# Designing a nanobody against a DUF4440 protein

The target is a DUF4440 domain-containing protein from Gammaproteobacteria. Its site combines helices rich in acidic residues, two aromatic side chains on strands, and neighboring loops.

Target sequence: MDILIEQEVALHQPDVRHNKQEVARLVHPSFREVGKSGRSFDFDTIMEMMAEEKTSLGHIHSQDFEIIPLEPSTHLLLYRTAWIDKLGTKAHFTKRSSIWSFNGENWQLKYHQGTPCEEFELVT

Starting nanobody: QVQLQESGGGLVQPGGSLRLSCAASGRIDSRDLMSWFRQAPGKEREFVAVAFGSGGGAFYADSVQGRFTVSRDDAKNTVYLQMNSLKPEDTAVYYCAIIVYRSARSQKNYWGQGTQVTVSA

The two are predicted to dock like this:
């Protein structure tokens, strides 16, 4: 479903991440994330972290999206990212998984995890 | 703009069946979500069922799972709710809703006027 990819990519954008109302619309209150260090984060923590993020001059590039329906109301999203700084340098190559769940009114992100991976060719 | 009109409500005995229909007057994309909500007196509106677009299936509130079936006919811009084994607690105004996604940052919800369902001996 294109909307889940669009919502995932929207959550990468600084203007969305700094907007508590948008984050609360897109992220399920029971949200959990595991970071690359192995730490777990919950909804309240990521809301605070996103609200306080400093504006970056780089951006996240994402590609190779695959949507795997688990149930009609629950989808697994797989993809790969890299960070691209203002000089065009690529770093932080990551394979990512997300679970999106329909709550009766909206699709909301319920789980996210990124695992560092080897460099891959970016598709333009 | 999308305008929605529900029909098929009425009075029915416990254990009975009703079929609700909702016709849309605007263009409906197969990716749009077509759903039903209900509101009993003095309670908040609650989700009942959603028909996802082509091949997406359906999702139901726990309280109606196994008794209600939602379906859609995109050619007729119509969503249906088949309600079987009705109980007094199903008494409510039933609303049709369509969720239209313009983008990840923009969705519009369109609501019908509602149709009364009363389950009473």
């Amino acid at each position: 479903m294109d909307i889940l990819i669009e919502q995932e990519v929207a959550l990468h954008q600084p203007d969305v991440r700094h907007n508590k109302q948008e984050v609360a619309r897109l992220v399920h209150p029971s949200f959990r994330e595991v970071g690359k260090s192995g730490r777990s984060f919950d909804f309240d923590t990521i809301m605070e972290m996103m609200a306080e993020e400093k504006t970056s001059l780089g951006h996240i590039h994402s590609q190779d999206f695959e949507i795997i329906p688990l149930e009609p109301s629950t989808h697994l999203l797989l993809y790969r990212t890299a960070w691209i700084d203002k000089l065009g340098t690529k770093a932080h190559f990551t394979k990512r998984s997300s679970i999106w769940s329909f709550n009766g009114e909206n699709w909301q992100l319920k789980y996210h995890q990124g695992t560092p991976c080897e460099e891959f060719e970016l598709v333009t | 703009q999308v305008q929605l009109q529900e029909s098929g409500g009425g009075l029915v005995q416990p254990g009975g069946s009703l079929r609700l229909s909702c016709a849309a007057s605007g263009r409906i994309d197969s990716r749009d979500l077509m759903s039903w909500f209900r509101q009993a007196p003095g309670k908040e509106r609650e989700f009942v069922a959603v028909a996802f677009g082509s091949g997406g299936g359906a999702f139901y509130a726990d309280s109606v799972q196994g008794r209600f079936t939602v379906s859609r006919d995109d050619a007729k811009n119509t969503v249906y709710l088949q309600m079987n084994s009705l109980k007094p607690e199903d008494t409510a105004v039933y609303y049709c809703a369509i969720i239209v996604y313009r983008s990840a940052r923009s969705q519009k919800n369109y609501w019908g006027q509602g149709t009364q369902v009363t389950v009473s001996a």

Numbering runs sequentially along each chain, not by an antibody scheme. Nothing here is measured: structures are predicted, and outcomes reflect how a model scores each variant's interface.

Initially, the binder's CDR1 and CDR2 meet the target around Phe102, while CDR3 reaches the helices. Each variant is made from the working design, the best so far.

1. What does R102L in CDR3 do? It is predicted to improve binding and enters the working design. Neither arginine nor leucine makes a lasting contact with the target here, so the contacts do not explain the gain.

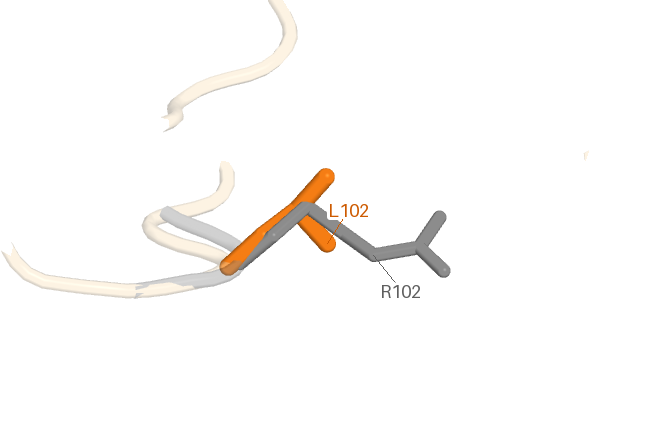
R102L, with the old side chain gray and the new one orange; target residues, blue in close-ups, are too distant to appear. Dashes in these pictures mark polar contacts in a single prediction; the text follows the consensus of the predictions, so the two can differ.

2. How does F59G in CDR2 fare? It ranks about the same, and the working design keeps Phe59. The ring rests against target Ser73 and Phe102, whereas glycine only grazes Ser73. That packing apparently contributes little.

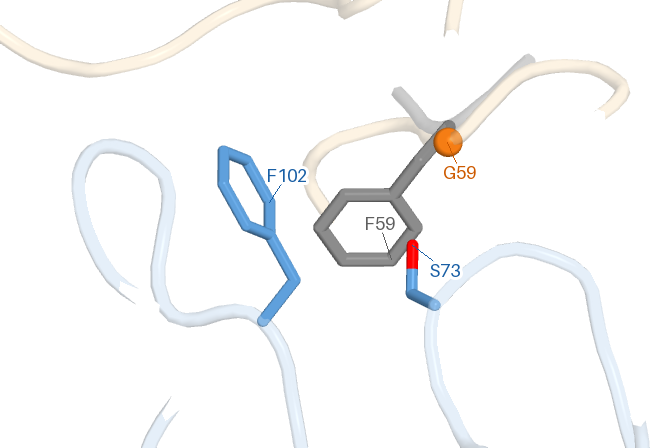
F59G beside target Ser73 and Phe102.

3. What follows from F52W and G57R in CDR2, with S103K in CDR3? Predicted affinity falls sharply. Binder Phe52 had nestled among target Pro72, Ser73, Phe102 and Trp107, while the other two positions made only glancing contact. The model cannot place this variant reliably, and any of the three larger side chains could be responsible.

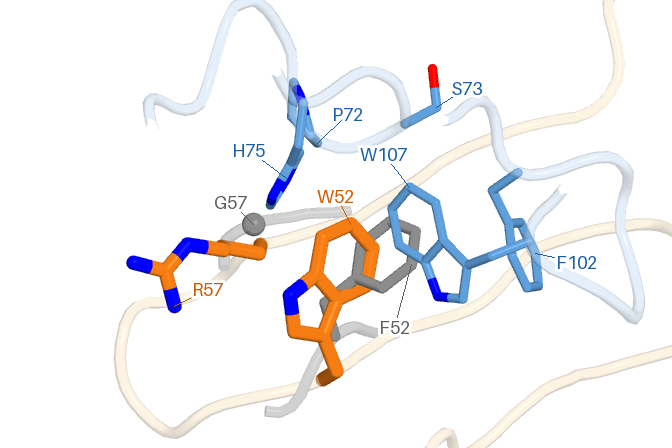
F52W and G57R, laid onto the earlier design's pose, near target Pro72, Ser73, His75, Phe102 and Trp107.

4. What about D29L in CDR1, S54G in CDR2 and Q107R in CDR3? This variant ranks better, and all three substitutions are carried forward. Binder Arg107 keeps glutamine's hydrogen bond to target Asn106 and adds one to the backbone of Glu105. Positions 29 and 54 have no stable contact before or after.

Elsewhere, binder Arg31 gains salt bridges to target Asp2 and Glu6 and packing against Ile3. Binder Phe37 leaves target Glu105, and binder Ala104 loses a backbone hydrogen bond to target Glu6. A more positive binder plausibly suits this acidic site, but no single substitution can take the credit.

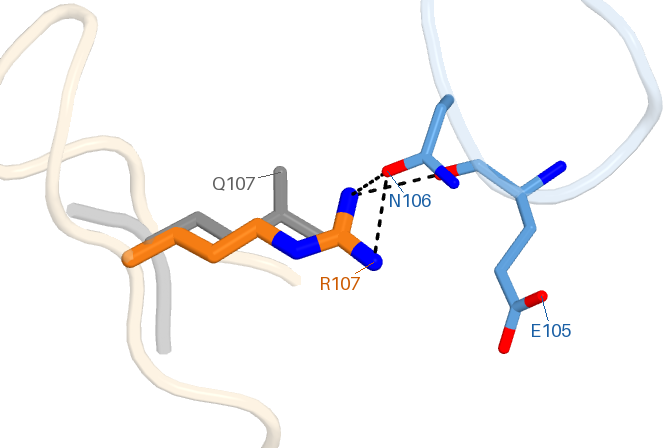
Q107R beside target Glu105 and Asn106.

5. How do A58L, F59H and A104L perform together? They are far inferior by the score. Position 58 still only brushes target Pro72, and binder His59 hydrogen-bonds to target Ser73 but gives up Phe102. Binder Leu104 stays against target Glu6, losing alanine's contact with Gln7 and backbone hydrogen bond to Arg25. Binder Arg31 also loses its contacts, though Phe37 and Ile99 now meet target Glu105. The weakened hold on the helices may explain the drop.

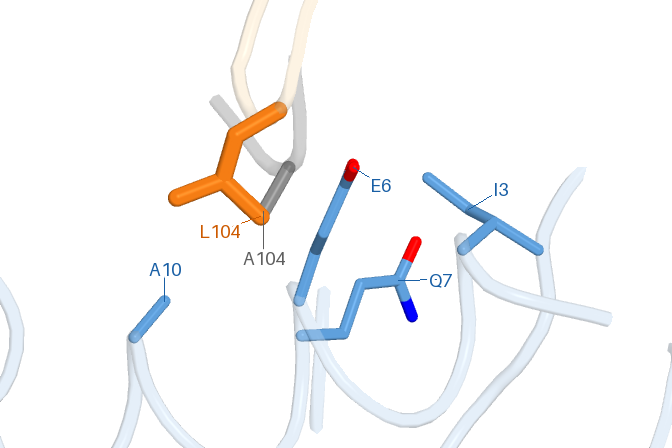
A104L among target Ile3, Glu6, Gln7 and Ala10.

6. What happens with R31S, L33F and V50Y? The variant ranks far worse, and its placement is uncertain. Serine cannot reproduce the salt bridges of binder Arg31. Binder Leu33 and Val50 both lay against target Phe102, where two added rings might crowd the interface.

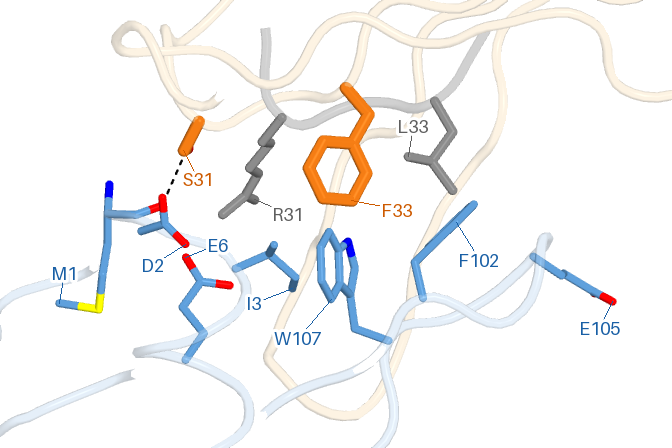
R31S and L33F near target Asp2, Ile3, Glu6 and Phe102.

7. Where do L33H, F52I and R105K leave the design? They are predicted to impair binding severely, and no dependable complex emerges. Two of the binder's hydrophobic partners for target Phe102 change at once, along with Arg105, which paired with target Asp15 and touched Val16. Lysine keeps the charge with a shorter reach, but the effects cannot be separated.

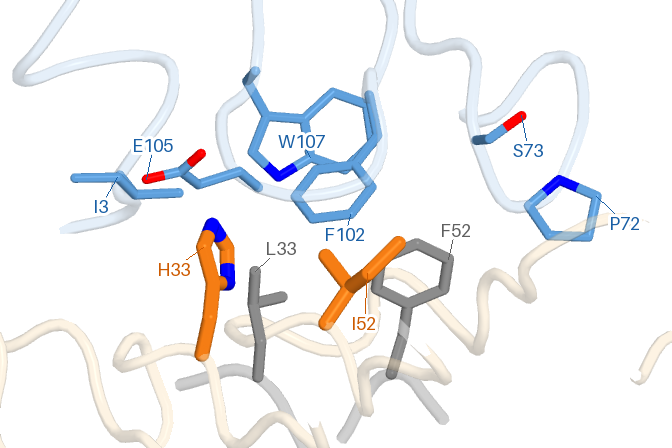
F52I and L33H near target Pro72, Ser73, Phe102 and Trp107.

8. What is the effect of R31K, Y101I and R107N? Predicted affinity falls steeply. Although still positive, binder Lys31 does not hold target Asp2, Ile3 or Glu6. Binder Asn107 loses arginine's hydrogen bonds and merely skims target Asn106. Binder Ile101 retains tyrosine's contact with target Ile3, and binder Phe37 regains target Glu105. Arginine's length and broad hydrogen-bonding tip may matter at both 31 and 107.

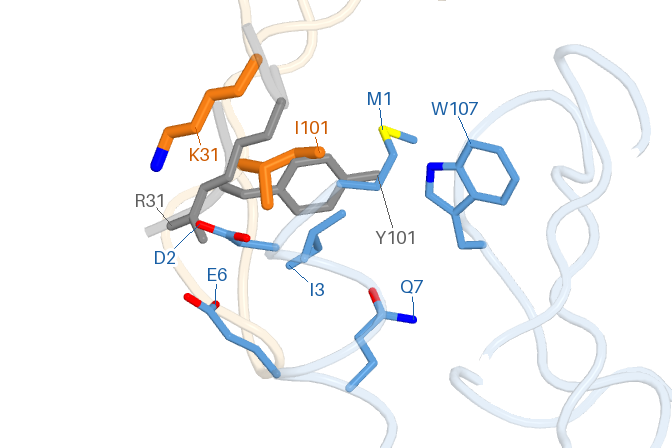
R31K and Y101I near target Asp2, Ile3, Glu6 and Trp107.

9. How does a variant with L33Q, F52L and R105Y compare? It is far inferior by the score, with no trustworthy binding geometry. Glutamine makes a hydrophobic neighbor of target Phe102 polar, leucine removes the binder's ring at 52, and tyrosine cannot form a salt bridge with target Asp15. Each is a plausible cost.

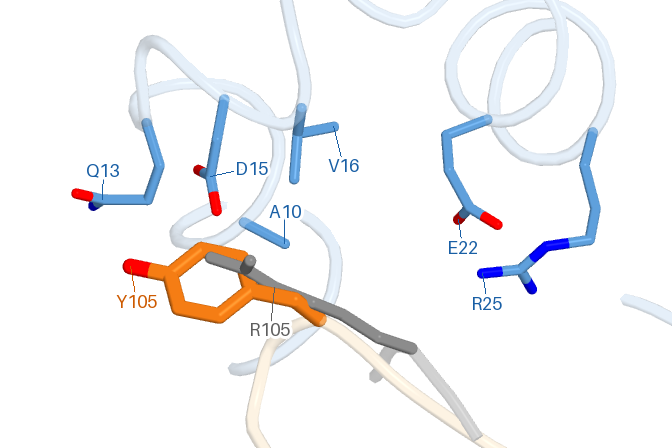
R105Y near target Gln13, Asp15, Val16 and Glu22.

10. What comes of R31N, F52I and G56L? This combination ranks far worse, and the model cannot settle where it sits. Asparagine removes the charge facing target Asp2 and Glu6, isoleucine replaces the ring beside target Phe102, and leucine adds bulk where glycine scarcely reached target Pro72. Their individual shares are unknown.

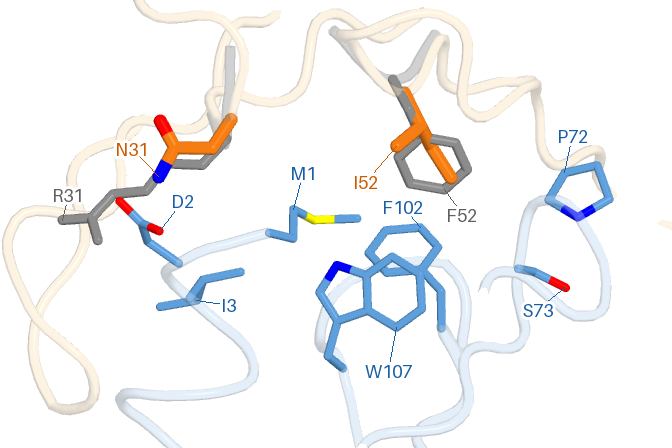
F52I and R31N near target Asp2, Ile3, Phe102 and Trp107.

11. How do R31L, G56V and F59H score? The variant ranks worse. Binder Val56 now lies against target Met1 and Pro72, binder His59 trades target Phe102 for a hydrogen bond to Ser73, and binder Tyr101 gains one to target Trp107. Leu31, however, keeps none of arginine's contacts. The additions seem not to repay the lost salt bridges.

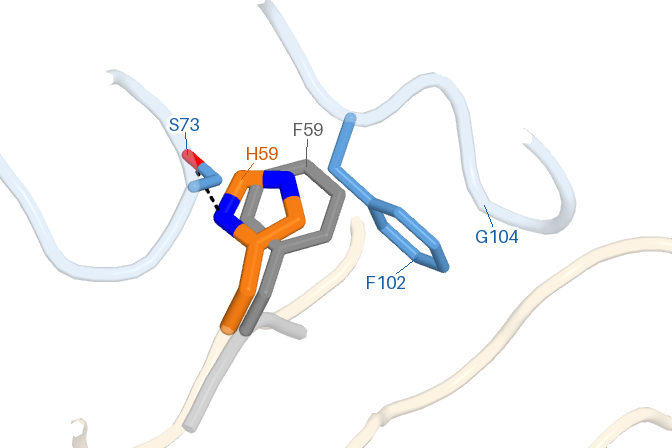
F59H beside target Ser73, Phe102 and Gly104.

12. What does F52L do alone? It is predicted to impair binding greatly. Leucine still meets target Phe102 and Trp107 but no longer reaches Pro72 and Ser73, while binder Phe59 picks up target Gly104. Hydrophobicity alone appears insufficient at 52: a broad ring can span both the target's aromatic pair and its adjacent loop.

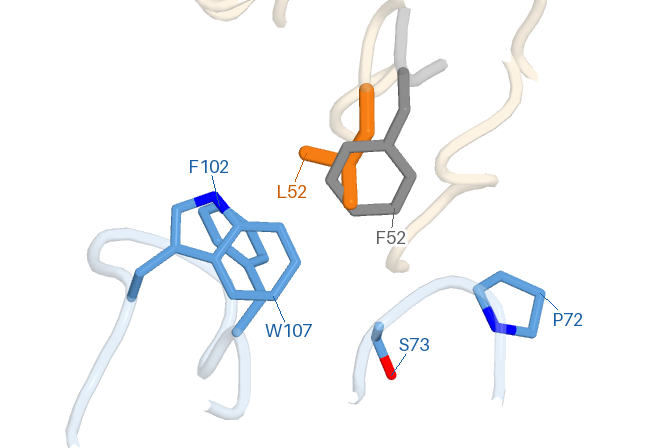
F52L among target Pro72, Ser73, Phe102 and Trp107.

13. And F52W alone? Predicted affinity is essentially unchanged, so Phe52 stays. Tryptophan preserves all of phenylalanine's partners and adds target Met1, while binder Phe47 gains target Phe102. This supports the need for a spanning ring, although the extra contacts bring no clear benefit. It also points to G57R or S103K in variant 3, with the caveat that the working design then differed.

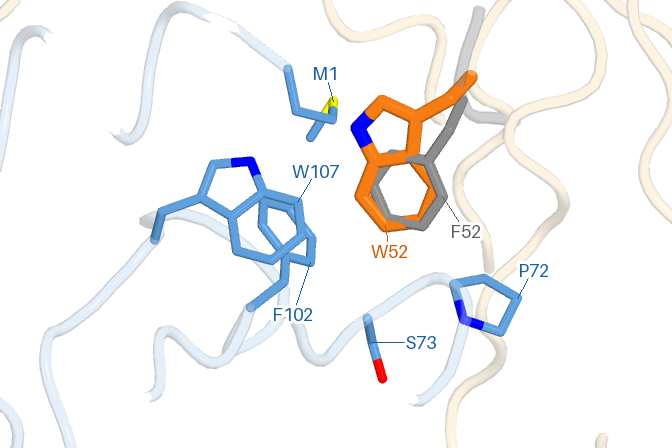
F52W among target Met1, Pro72, Ser73, Phe102 and Trp107.

14. What if F52L comes with G57S and Y101F? The variant is far inferior by the score. Binder Leu52 again loses target Pro72 and Ser73, although binder Ser57 now hydrogen-bonds to their backbones. Binder Phe101 keeps target Ile3, and binder Phe59 gains target Asn103 and Gly104, but the salt bridge from Arg31 to target Asp2 disappears. F52L could account for the drop, and the new loop contacts do not rescue it.

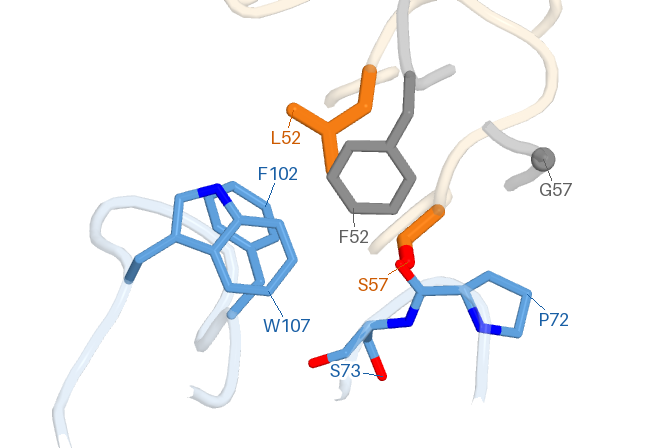
F52L and G57S near target Pro72, Ser73, Phe102 and Trp107.

15. How does G57L fare by itself? It ranks far worse. Leucine presses against target Pro72, which glycine only grazed, so the contacts do not explain the loss. Perhaps CDR2 needs the small size or backbone freedom of glycine here.

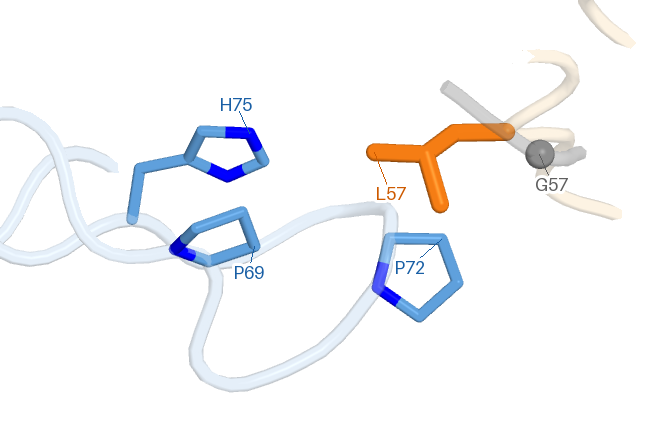
G57L beside target Pro69, Pro72 and His75.

16. What results from Y101R? Predicted affinity falls a long way, and the binder's placement becomes unreliable. Tyrosine lay against target Ile3, a nonpolar side chain that probably makes a poor partner for arginine. Positive charge is not favored everywhere, even near an acidic helix.

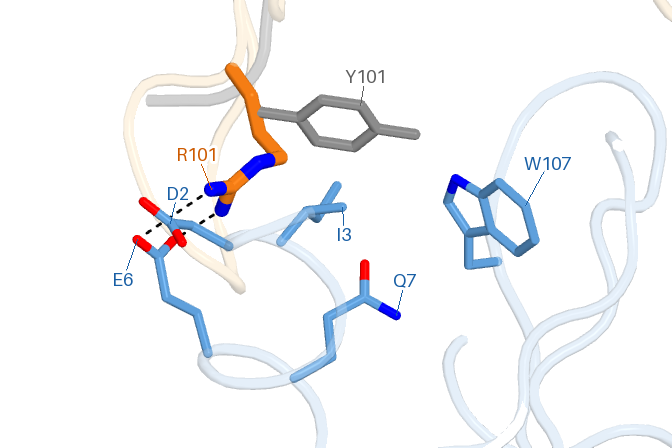
Y101R near target Asp2, Ile3, Glu6, Gln7 and Trp107.

17. What do R31S, F59V and A104M do together? They are predicted to impair binding substantially. Binder Met104 keeps target Glu6 and Arg25 while exchanging Gln7 for Ala10, and binder Val59 exchanges target Phe102 for Pro72. Ser31 loses all of arginine's contacts, binder Phe52 leaves target Ser73, and binder Arg105 leaves target Val16. Losing Arg31 is again a likely contributor, though it is not isolated.

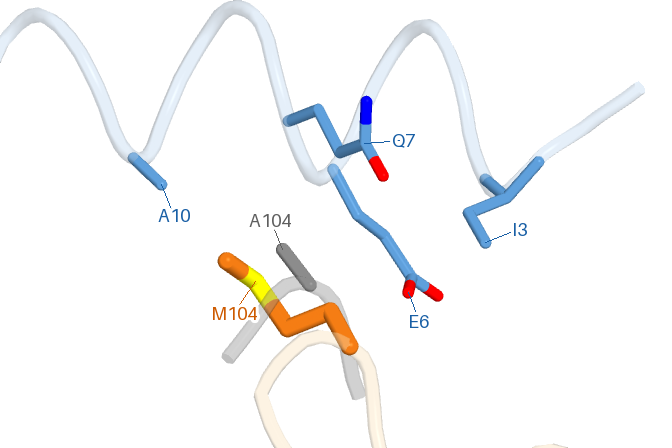
A104M among target Ile3, Glu6, Gln7 and Ala10.

The best design overall is variant 4, carrying D29L, S54G, R102L and Q107R. It ranks far better than the start, and its predicted interface is moderately confident.

Final sequence: QVQLQESGGGLVQPGGSLRLSCAASGRILSRDLMSWFRQAPGKEREFVAVAFGGGGGAFYADSVQGRFTVSRDDAKNTVYLQMNSLKPEDTAVYYCAIIVYLSARSRKNYWGQGTQVTVSA

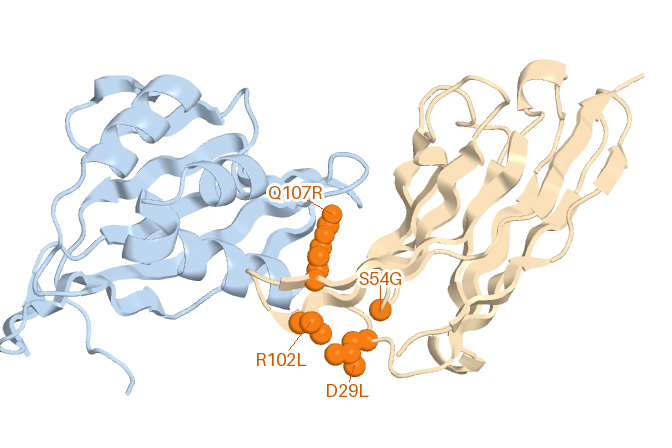
The final complex, with the target pale blue, the binder pale orange and side chains that differ from the start as orange spheres.

Against this target, the predictions favor an aromatic ring at binder position 52, spanning target Pro72, Ser73, Phe102 and Trp107. Phenylalanine and tryptophan serve about equally. Binder Leu33 and Val50 add hydrophobic contact with target Phe102, though neither is tested alone, while the ring at 59 appears dispensable.

Around that core, they favor binder arginines with specific partners: Arg31 for target Asp2 and Glu6, Arg105 for target Asp15, and Arg107 for target Asn106 and the Glu105 backbone. This evidence comes from combined substitutions, as does the case for keeping a small alanine at 104 against the helices. Binder Tyr101 supplies a nonpolar face for target Ile3.

The predictions argue against leucine at 52 or 57, arginine at 101 and, less directly, replacing Arg31, even with lysine. They favor preserving the aromatic fit and charge pairs over simply adding contacts.